Student: The target is large ribosomal subunit protein eL27 from Caenorhabditis elegans.

Target sequence: MGKIMKPGKVVLVLRGKYAGRKAVVVKQQDEGVSDRTYPHAIIAGIDRYPLKVTKDMGKKKIEKRNKLKPFLKVVSYTHLLPTRYSVDVAFDKTNINKEALKAPSKKRKALVEVKSKFEERYKTGKNKWFFTKLRF

Starting nanobody: QVQLQESGGGLVQAGGSLRLSCAASERTVRPITMGWYRQAPGKEREFVATITSDMPDFYADSVKGRFTISRDNAKNTVYLQMNSLKPEDTAVYYCAALFSYRGKVRAYWGQGTQVTVSS

Here is the predicted structure of the unmutated complex.
Amino acid sequence: MGKIMKPGKVVLVLRGKYAGRKAVVVKQQDEGVSDRTYPHAIIAGIDRYPLKVTKDMGKKKIEKRNKLKPFLKVVSYTHLLPTRYSVDVAFDKTNINKEALKAPSKKRKALVEVKSKFEERYKTGKNKWFFTKLRF
Amino acid sequence: QVQLQESGGGLVQAGGSLRLSCAASERTVRPITMGWYRQAPGKEREFVATITSDMPDFYADSVKGRFTISRDNAKNTVYLQMNSLKPEDTAVYYCAALFSYRGKVRAYWGQGTQVTVSS
């Protein structure tokens, strides 16, 4: 029953600054813990999406358009809408965890990893739906 | 301001069917994503089904094969067809939606509709 929020599951954010953004589950907590007594997850998402690239573009333009801005957040399951998609990206849990998100310098380091891994994935052309903002 | 209104809930015998509707008040915008959640007494709200404009519909394992989500874009309405209902499906069912309004995406929730499945 409760395994839908597995690591790598693509979710849509339903609340706050990042409403409508796509994210992946980094780590789920199906049962509450002392600091959050409800089901929640660490999610890694895309705040600013990369732009399309074509073979005809110059190398510098391609590099600029491949960049994205990530985010990291702890979100209740009730504010996440799971999708059919998954992204198979492994994150270092010693770098990306709830304690790191509380400390600004540790959070910046965690976001560097997220950005690097997402951009690497995008450049290979995989998971195209995840790297495209939600449209009508 | 967008409002969501659920309807179609009620009391039904196990094995029966119900069709829930969720209508958006703002007819000039279309939802990007709509979904259904449910909350049984004493439990956390849980995901049921989602439909988006650009991917296949997706379901919780507990409802696959029994529930079908669909949409009528002309009416800005989403439906949840619930077949082969079980007492475990008893819950308040909530509709949630993401709308694009003036370049910003916002999420909205309905007030819920009660579904009761008797054994």

Tutor: All structures and binding outcomes here are computed, not measured.

Student: Numbering each chain sequentially, what about binder Thr50 to Asp and Ala107 to Val? The original residues touch the target's Leu81 and Leu14, respectively.

Tutor: The pair is expected to reduce affinity, so the starting design stays. No reliable pose emerges. A charge beside Leu81 or branching beside Leu14 may be responsible.

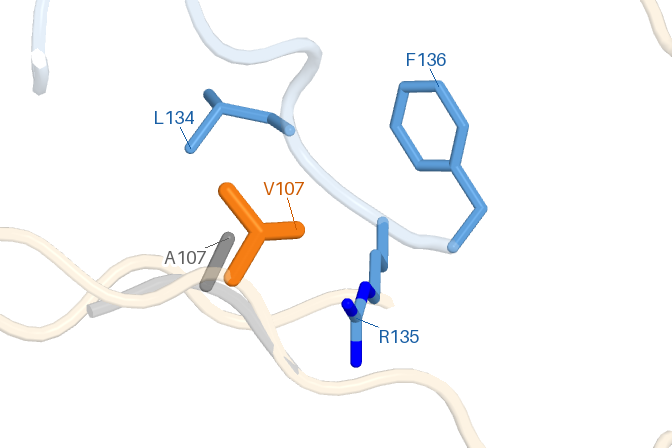
Ala107 to Val near target Leu134, Arg135 and Phe136, with the old binder overlaid on the new pose (old side chain gray, new orange, target blue). Each close-up shows one of several predicted models, with close polar atoms joined by dashes; some don't hold up in repeat predictions, and the text doesn't count them.

Student: And Ile32 to Gly, Ser53 to Arg and Asp57 to Pro? Ile32 contacts target Leu134 and Phe136, Ser53 grazes Arg135, and Asp57's backbone hydrogen-bonds to Arg84.

Tutor: These are expected to enhance affinity greatly and become the running best. Arg53 lies against target Arg135 and Phe136, Gly32 only brushes them, and Pro57 has no steady contact. Binder Leu98 gains Leu134, and Val105 gains Phe136. Removing isoleucine may let the target's tail settle closer, though no substitution is isolated.

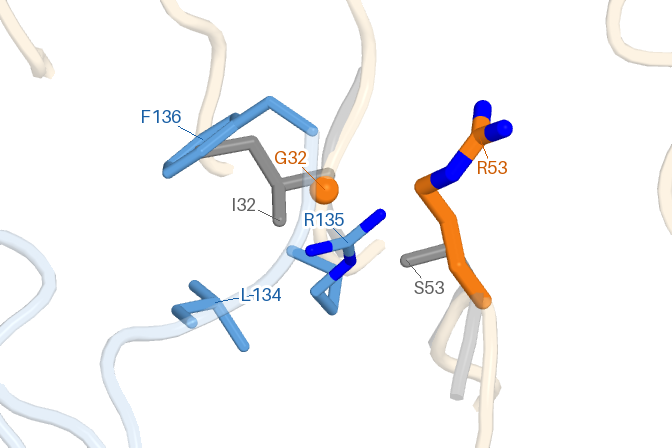
Ile32 to Gly and Ser53 to Arg beside target Leu134, Arg135 and Phe136.

Student: What about Met55 to Glu and Phe58 to Tyr? Both touch target Thr83 and Arg84, with Met55 also reaching Tyr85 and Phe58 reaching Pro82.

Tutor: Predicted affinity hardly changes, so neither is kept. Glu55 hydrogen-bonds to target Tyr85 and Trp129, and Tyr58 to Lys9. Binder Thr50 and Asp54 lose hydrogen bonds, perhaps cancelling the gains.

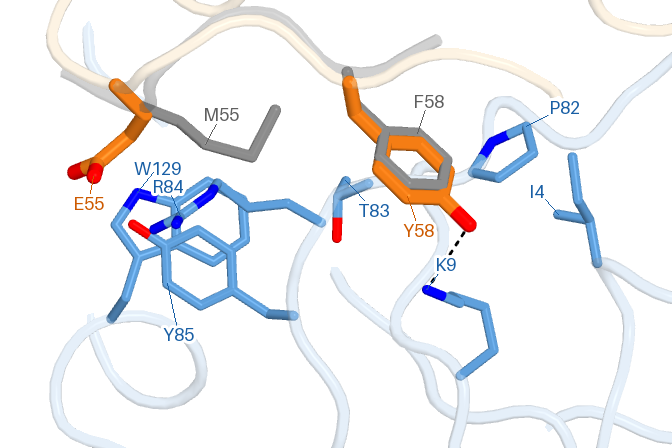
Met55 to Glu and Phe58 to Tyr with target Lys9, Tyr85 and Trp129.

Student: Arg53 to Ser, Phe58 to His and Leu98 to Phe? Arg53 meets the target's tail, Phe58 its Pro82 to Arg84 stretch, and Leu98 its Leu12, Leu14, Gly20 and Leu134.

Tutor: This variant is expected to reduce affinity sharply and is dropped. Its pose is uncertain, plausibly because three packing sites are disturbed together.

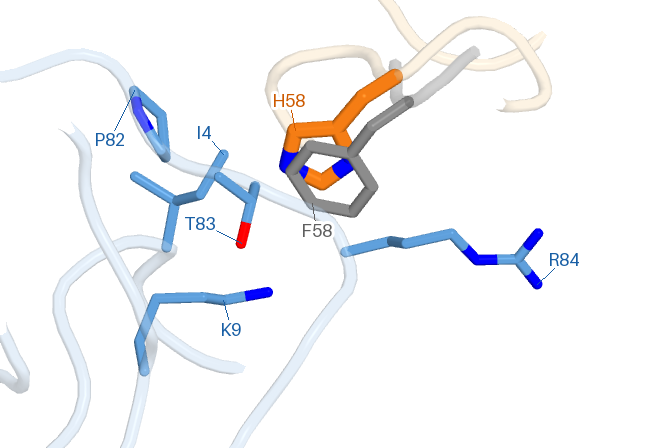
Phe58 to His near target Pro82, Thr83 and Arg84.

Student: How about Met55 to Glu, Phe58 to Val and Ser100 to Phe? The first two cover target Pro82 to Tyr85, while Ser100 touches Phe136.

Tutor: They are expected to reduce affinity, so the running best stands. Glu55 forms a salt bridge with target Arg84 and Phe100 keeps Phe136, but Val58 misses Pro82, and binder Phe47 and Thr50 lose Leu81. Valine may be too short here.

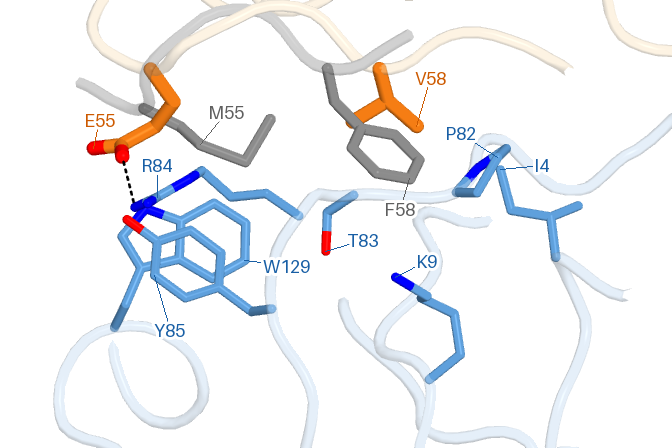
Phe58 to Val and Met55 to Glu along target Pro82 to Tyr85.

Student: From those same contacts, what about Met55 to Glu with Ser100 to Leu?

Tutor: A slight reduction in affinity is expected, and neither stays. Leu100 still meets target Phe136 and Glu55 pairs with Arg84, but binder Thr50 loses its hydrogen bond to Pro82. The salt bridge may not repay the cost of shedding water.

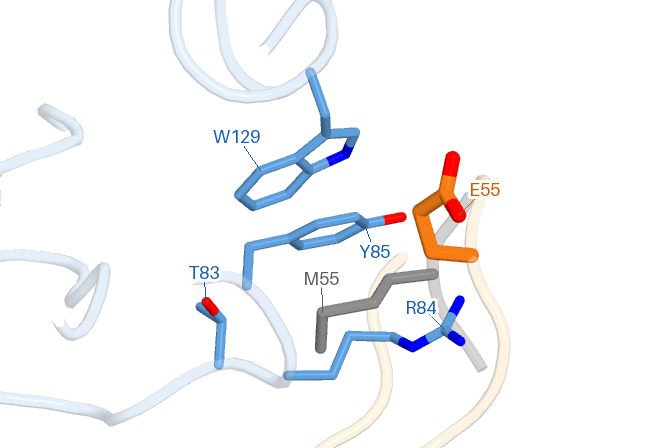
Met55 to Glu with target Arg84, Tyr85 and Trp129.

Student: Gly32 to Trp and Asp54 to Trp? Gly32 skims the target's tail, while Asp54 touches Arg135 and hydrogen-bonds to Trp129.

Tutor: Expected affinity falls steeply, and both are discarded. There is no dependable pose, but two bulky rings could crowd the tail.

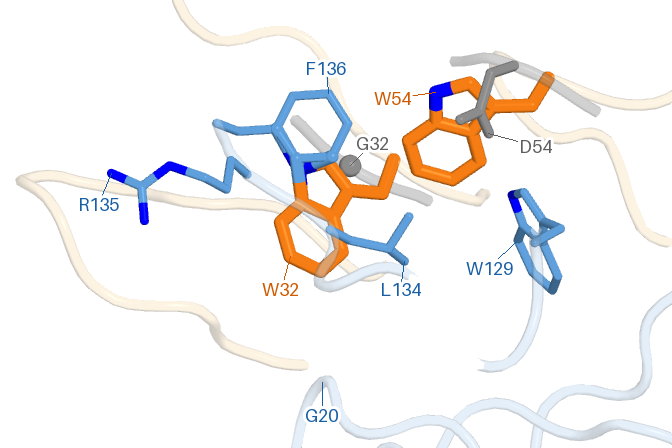
Gly32 to Trp and Asp54 to Trp near target Trp129, Arg135 and Phe136.

Student: What of Met34 to Ala and Phe58 to Tyr? Met34 has no steady contact, and Phe58 rests on target Pro82 to Arg84.

Tutor: Together they are expected to enhance affinity, making a new running best. Tyr58 keeps that packing and hydrogen-bonds to target Lys9, while Ala34 grazes Leu81. Tyrosine brought no net gain earlier, so an indirect effect of Ala34 may matter.

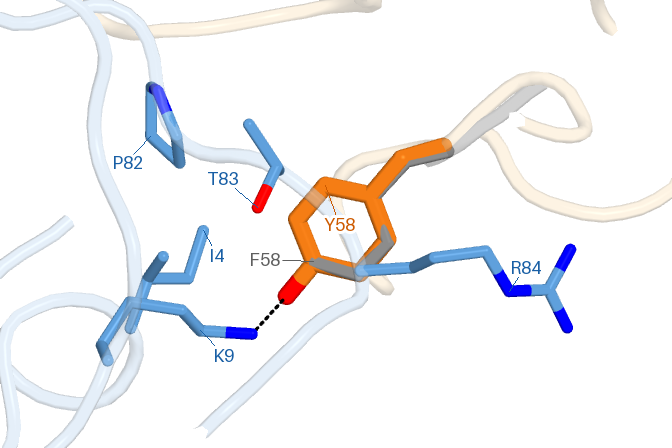
Phe58 to Tyr with target Lys9 and Pro82 to Arg84.

Student: Then Thr33 to Ala and Tyr58 to Phe? Thr33 touches target Leu12, and Tyr58 has that Lys9 bond.

Tutor: This is expected to enhance affinity slightly, and both carry forward. Phe58 gives up target Lys9, while binder Ala33 and Leu98 pick up Leu134. Nonpolar packing on the tail may outweigh the lost bond.

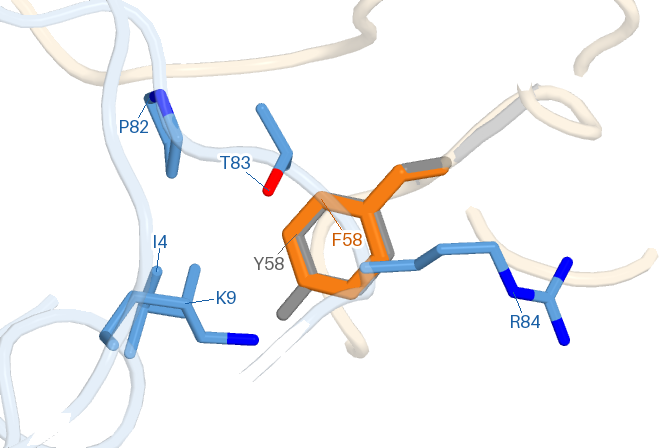
Tyr58 to Phe with target Lys9 and Pro82 to Arg84.

Student: Pro56 to Gln and Ala107 to Ile? These sit against target Arg84 and Leu14, respectively.

Tutor: A large loss of affinity is predicted, so the running best holds. The binder cannot be placed confidently. Like valine, isoleucine branches close to the backbone, which position 107 may not accommodate, though both variants carry another substitution.

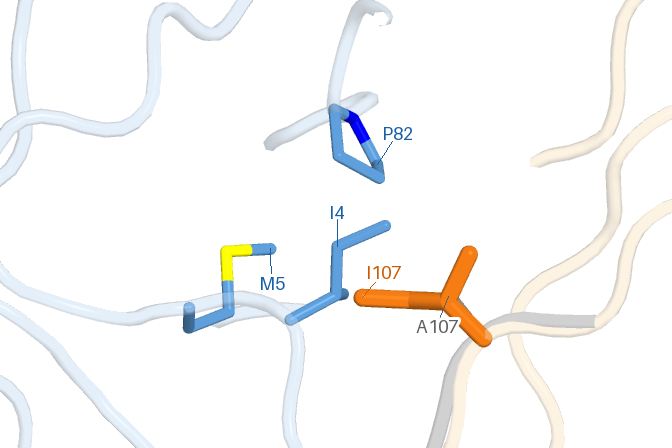
Ala107 to Ile near target Ile4, Met5 and Pro82, with the old binder overlaid on the new pose.

Student: And Met55 to Glu with Ala107 to Gly? Met55 covers target Thr83 to Tyr85 and Trp129, and Ala107 touches Leu14.

Tutor: Modelled affinity is about level, and neither is adopted. Gly107 makes a backbone hydrogen bond with target Leu14. Glu55 bonds to Trp129 as binder Asp54 lets go, apparently an even trade.

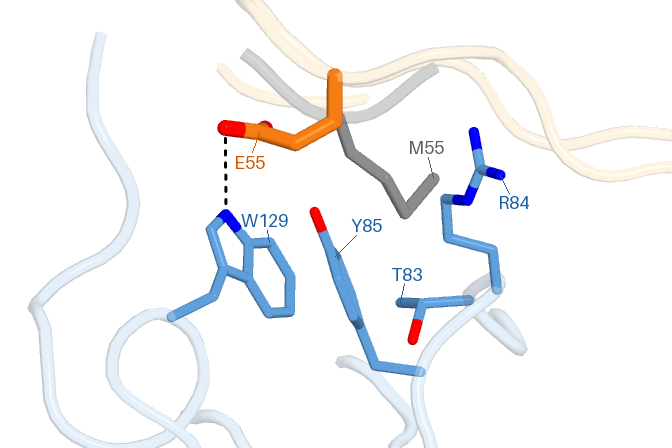
Met55 to Glu beside target Tyr85 and Trp129.

Student: What about Gly32 to Ala, Ser100 to Leu and Val105 to Ile? Gly32 brushes the target's tail, the others contact Phe136, and Val105 also meets Ala19.

Tutor: They are expected to reduce affinity a little and are set aside. Leu100 and Ile105 keep their partners. Ala32 presses on target Leu134 and Phe136, possibly displacing binder Ala33 and Leu98, which both lose Leu134.

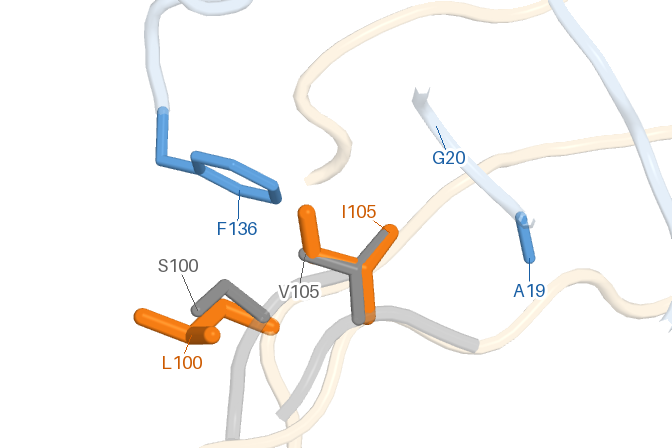
Val105 to Ile and Ser100 to Leu with target Ala19, Gly20 and Phe136.

Student: Pro31 to Met, Pro56 to Trp and Ala107 to Glu? Pro31 grazes target Phe136, Pro56 touches Arg84, and Ala107 touches Leu14.

Tutor: Little change in affinity is expected, so none is kept. Met31 and Trp56 make similar contacts, and Glu107 adds a salt bridge to target Arg15. That may be offset by binder Leu98 losing Leu12, Ala19 and Gly20.

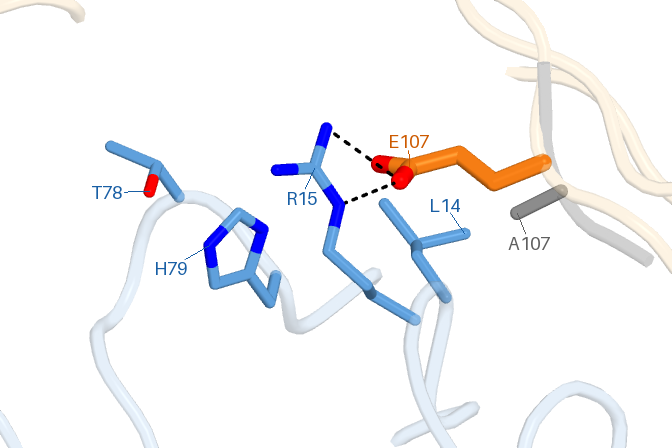
Ala107 to Glu beside target Leu14 and Arg15.

Student: How do Thr52 to Leu and Phe58 to Tyr fare? Thr52 just reaches target Leu12 and Trp129, and Phe58 covers Pro82 to Arg84.

Tutor: Predicted affinity roughly matches the running best, which stays. Leu52 rests on target Trp129 and Tyr58 bonds to Lys9. Perhaps balancing this, binder Ala33 loses Leu134 and Asp54 loses its Trp129 bond.

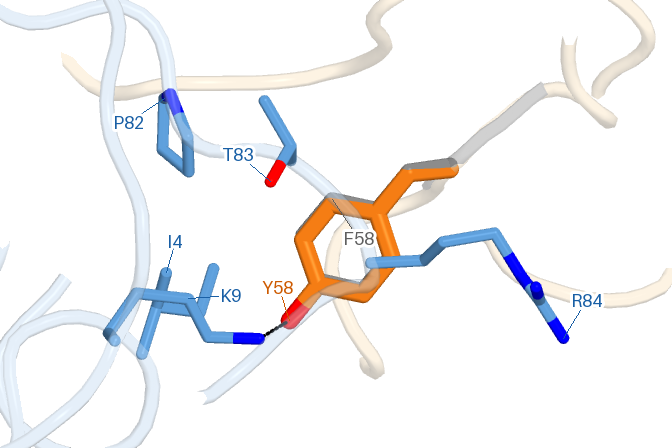
Phe58 to Tyr near target Lys9 and Pro82 to Arg84.

Student: Phe99 to Met and Val105 to Met? Phe99 skims target Phe136, and Val105 contacts Ala19 and Phe136.

Tutor: Affinity is expected to hold steady, and neither is retained. Met99 stays peripheral, Met105 adds target Gly20, and binder Asp61 pairs with target Lys3. These additions seem to contribute little.

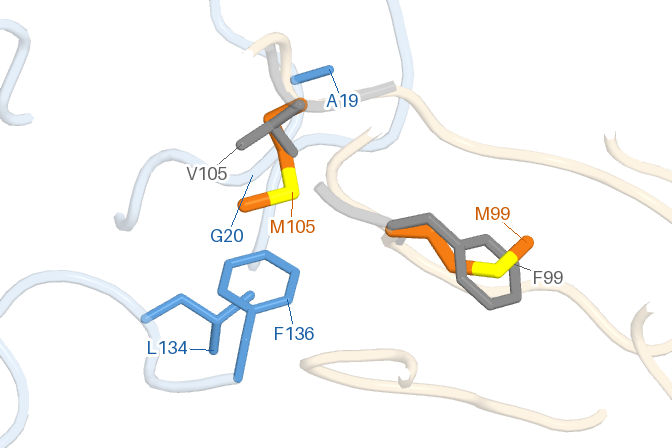
Phe99 to Met and Val105 to Met with target Ala19, Gly20 and Phe136.

Student: And Met55 to Trp with Phe58 to Trp? Between them, they cover target Pro82 to Tyr85 and Trp129.

Tutor: This pair is expected to reduce affinity and is dropped. Trp58 adds target Ile4 and Lys9, but Trp55 only grazes Arg84 and Tyr85. A rigid ring probably follows this surface less well than flexible methionine.

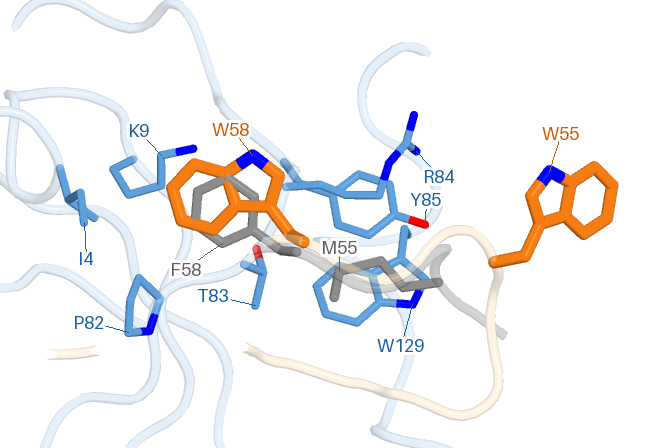
Met55 to Trp and Phe58 to Trp with target Ile4, Lys9, Arg84 and Tyr85.

Student: What about just Gly32 to Ala and Val105 to Ile? Gly32 lightly touches the target's tail, and Val105 meets Ala19 and Phe136.

Tutor: Lower affinity is expected, so the running best remains. Ile105 loses target Ala19, and Ala32 again gains Leu134 while binder Ala33 loses it. Even a methyl at 32 may intrude, though Ile105 is present both times.

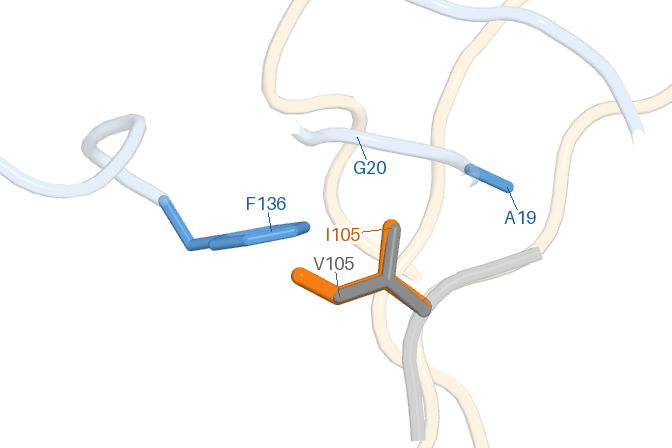
Val105 to Ile near target Ala19, Gly20 and Phe136.

Student: Phe99 to Ile and Ser100 to Leu? Both touch target Phe136, Phe99 only faintly.

Tutor: Predicted affinity is essentially unchanged, and neither carries forward. The contacts stay the same too, suggesting tolerant positions.

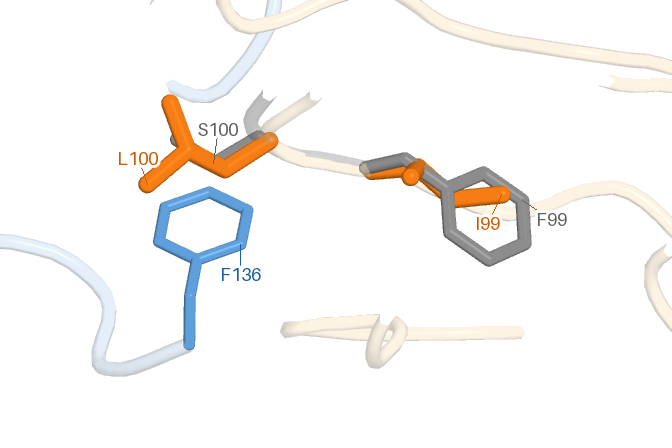
Phe99 to Ile and Ser100 to Leu beside target Phe136.

Student: Ala34 to Trp, Arg53 to Ile and Leu98 to Met? Ala34 grazes target Leu81, Arg53 lies along the tail and hydrogen-bonds to Phe136's backbone, and Leu98 spans Leu12, Leu14, Ala19, Gly20 and Leu134.

Tutor: These are expected to reduce affinity and are not kept. Trp34 still hardly reaches the target, Ile53 packs without the hydrogen bond, and Met98 retains only Leu12 and Leu14. A looser hold on the tail is a plausible cause.

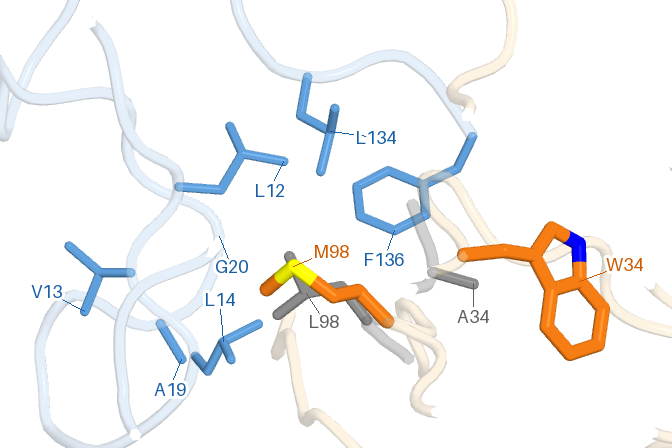
Leu98 to Met and Ala34 to Trp with target Leu12, Leu14, Ala19 and Leu134.

Student: Which design is best overall?

Tutor: The one carrying Ile32 to Gly, Thr33 to Ala, Met34 to Ala, Ser53 to Arg and Asp57 to Pro. Together, these are expected to enhance affinity greatly over the start.

Final sequence: QVQLQESGGGLVQAGGSLRLSCAASERTVRPGAAGWYRQAPGKEREFVATITRDMPPFYADSVKGRFTISRDNAKNTVYLQMNSLKPEDTAVYYCAALFSYRGKVRAYWGQGTQVTVSS

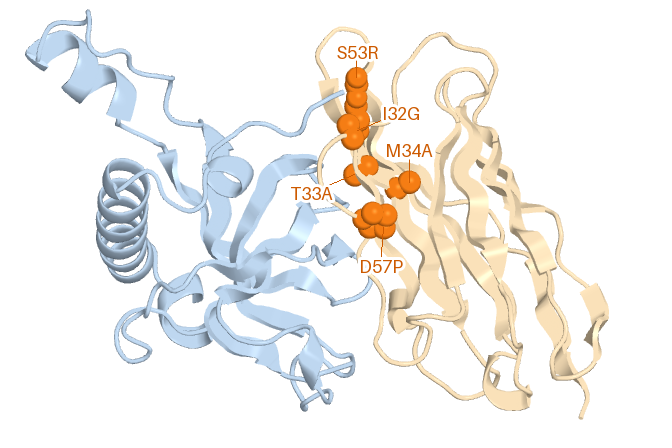
The final complex, with the target pale blue, the binder pale orange and side chains that differ from the start as orange spheres.

Student: What does this target want from a binder?

Tutor: The predictions favor nonpolar cover for target Leu12, Leu14 and Leu81, supplied by binder Tyr37, Phe47, Thr50, Leu98 and Trp109. Along target Pro82 to Tyr85, they favor phenylalanine or tyrosine at 58 and a flexible side chain such as methionine at 55. For the tail, Leu134 to Phe136, they favor small residues at 32 and 33, arginine at 53 and leucine at 98.

They discourage tryptophan at 55 or at 32 and 54 together, aspartate at 50, and valine or isoleucine at 107. Added salt bridges bring no predicted net gain. Since every variant combines substitutions, each single-position preference remains an inference.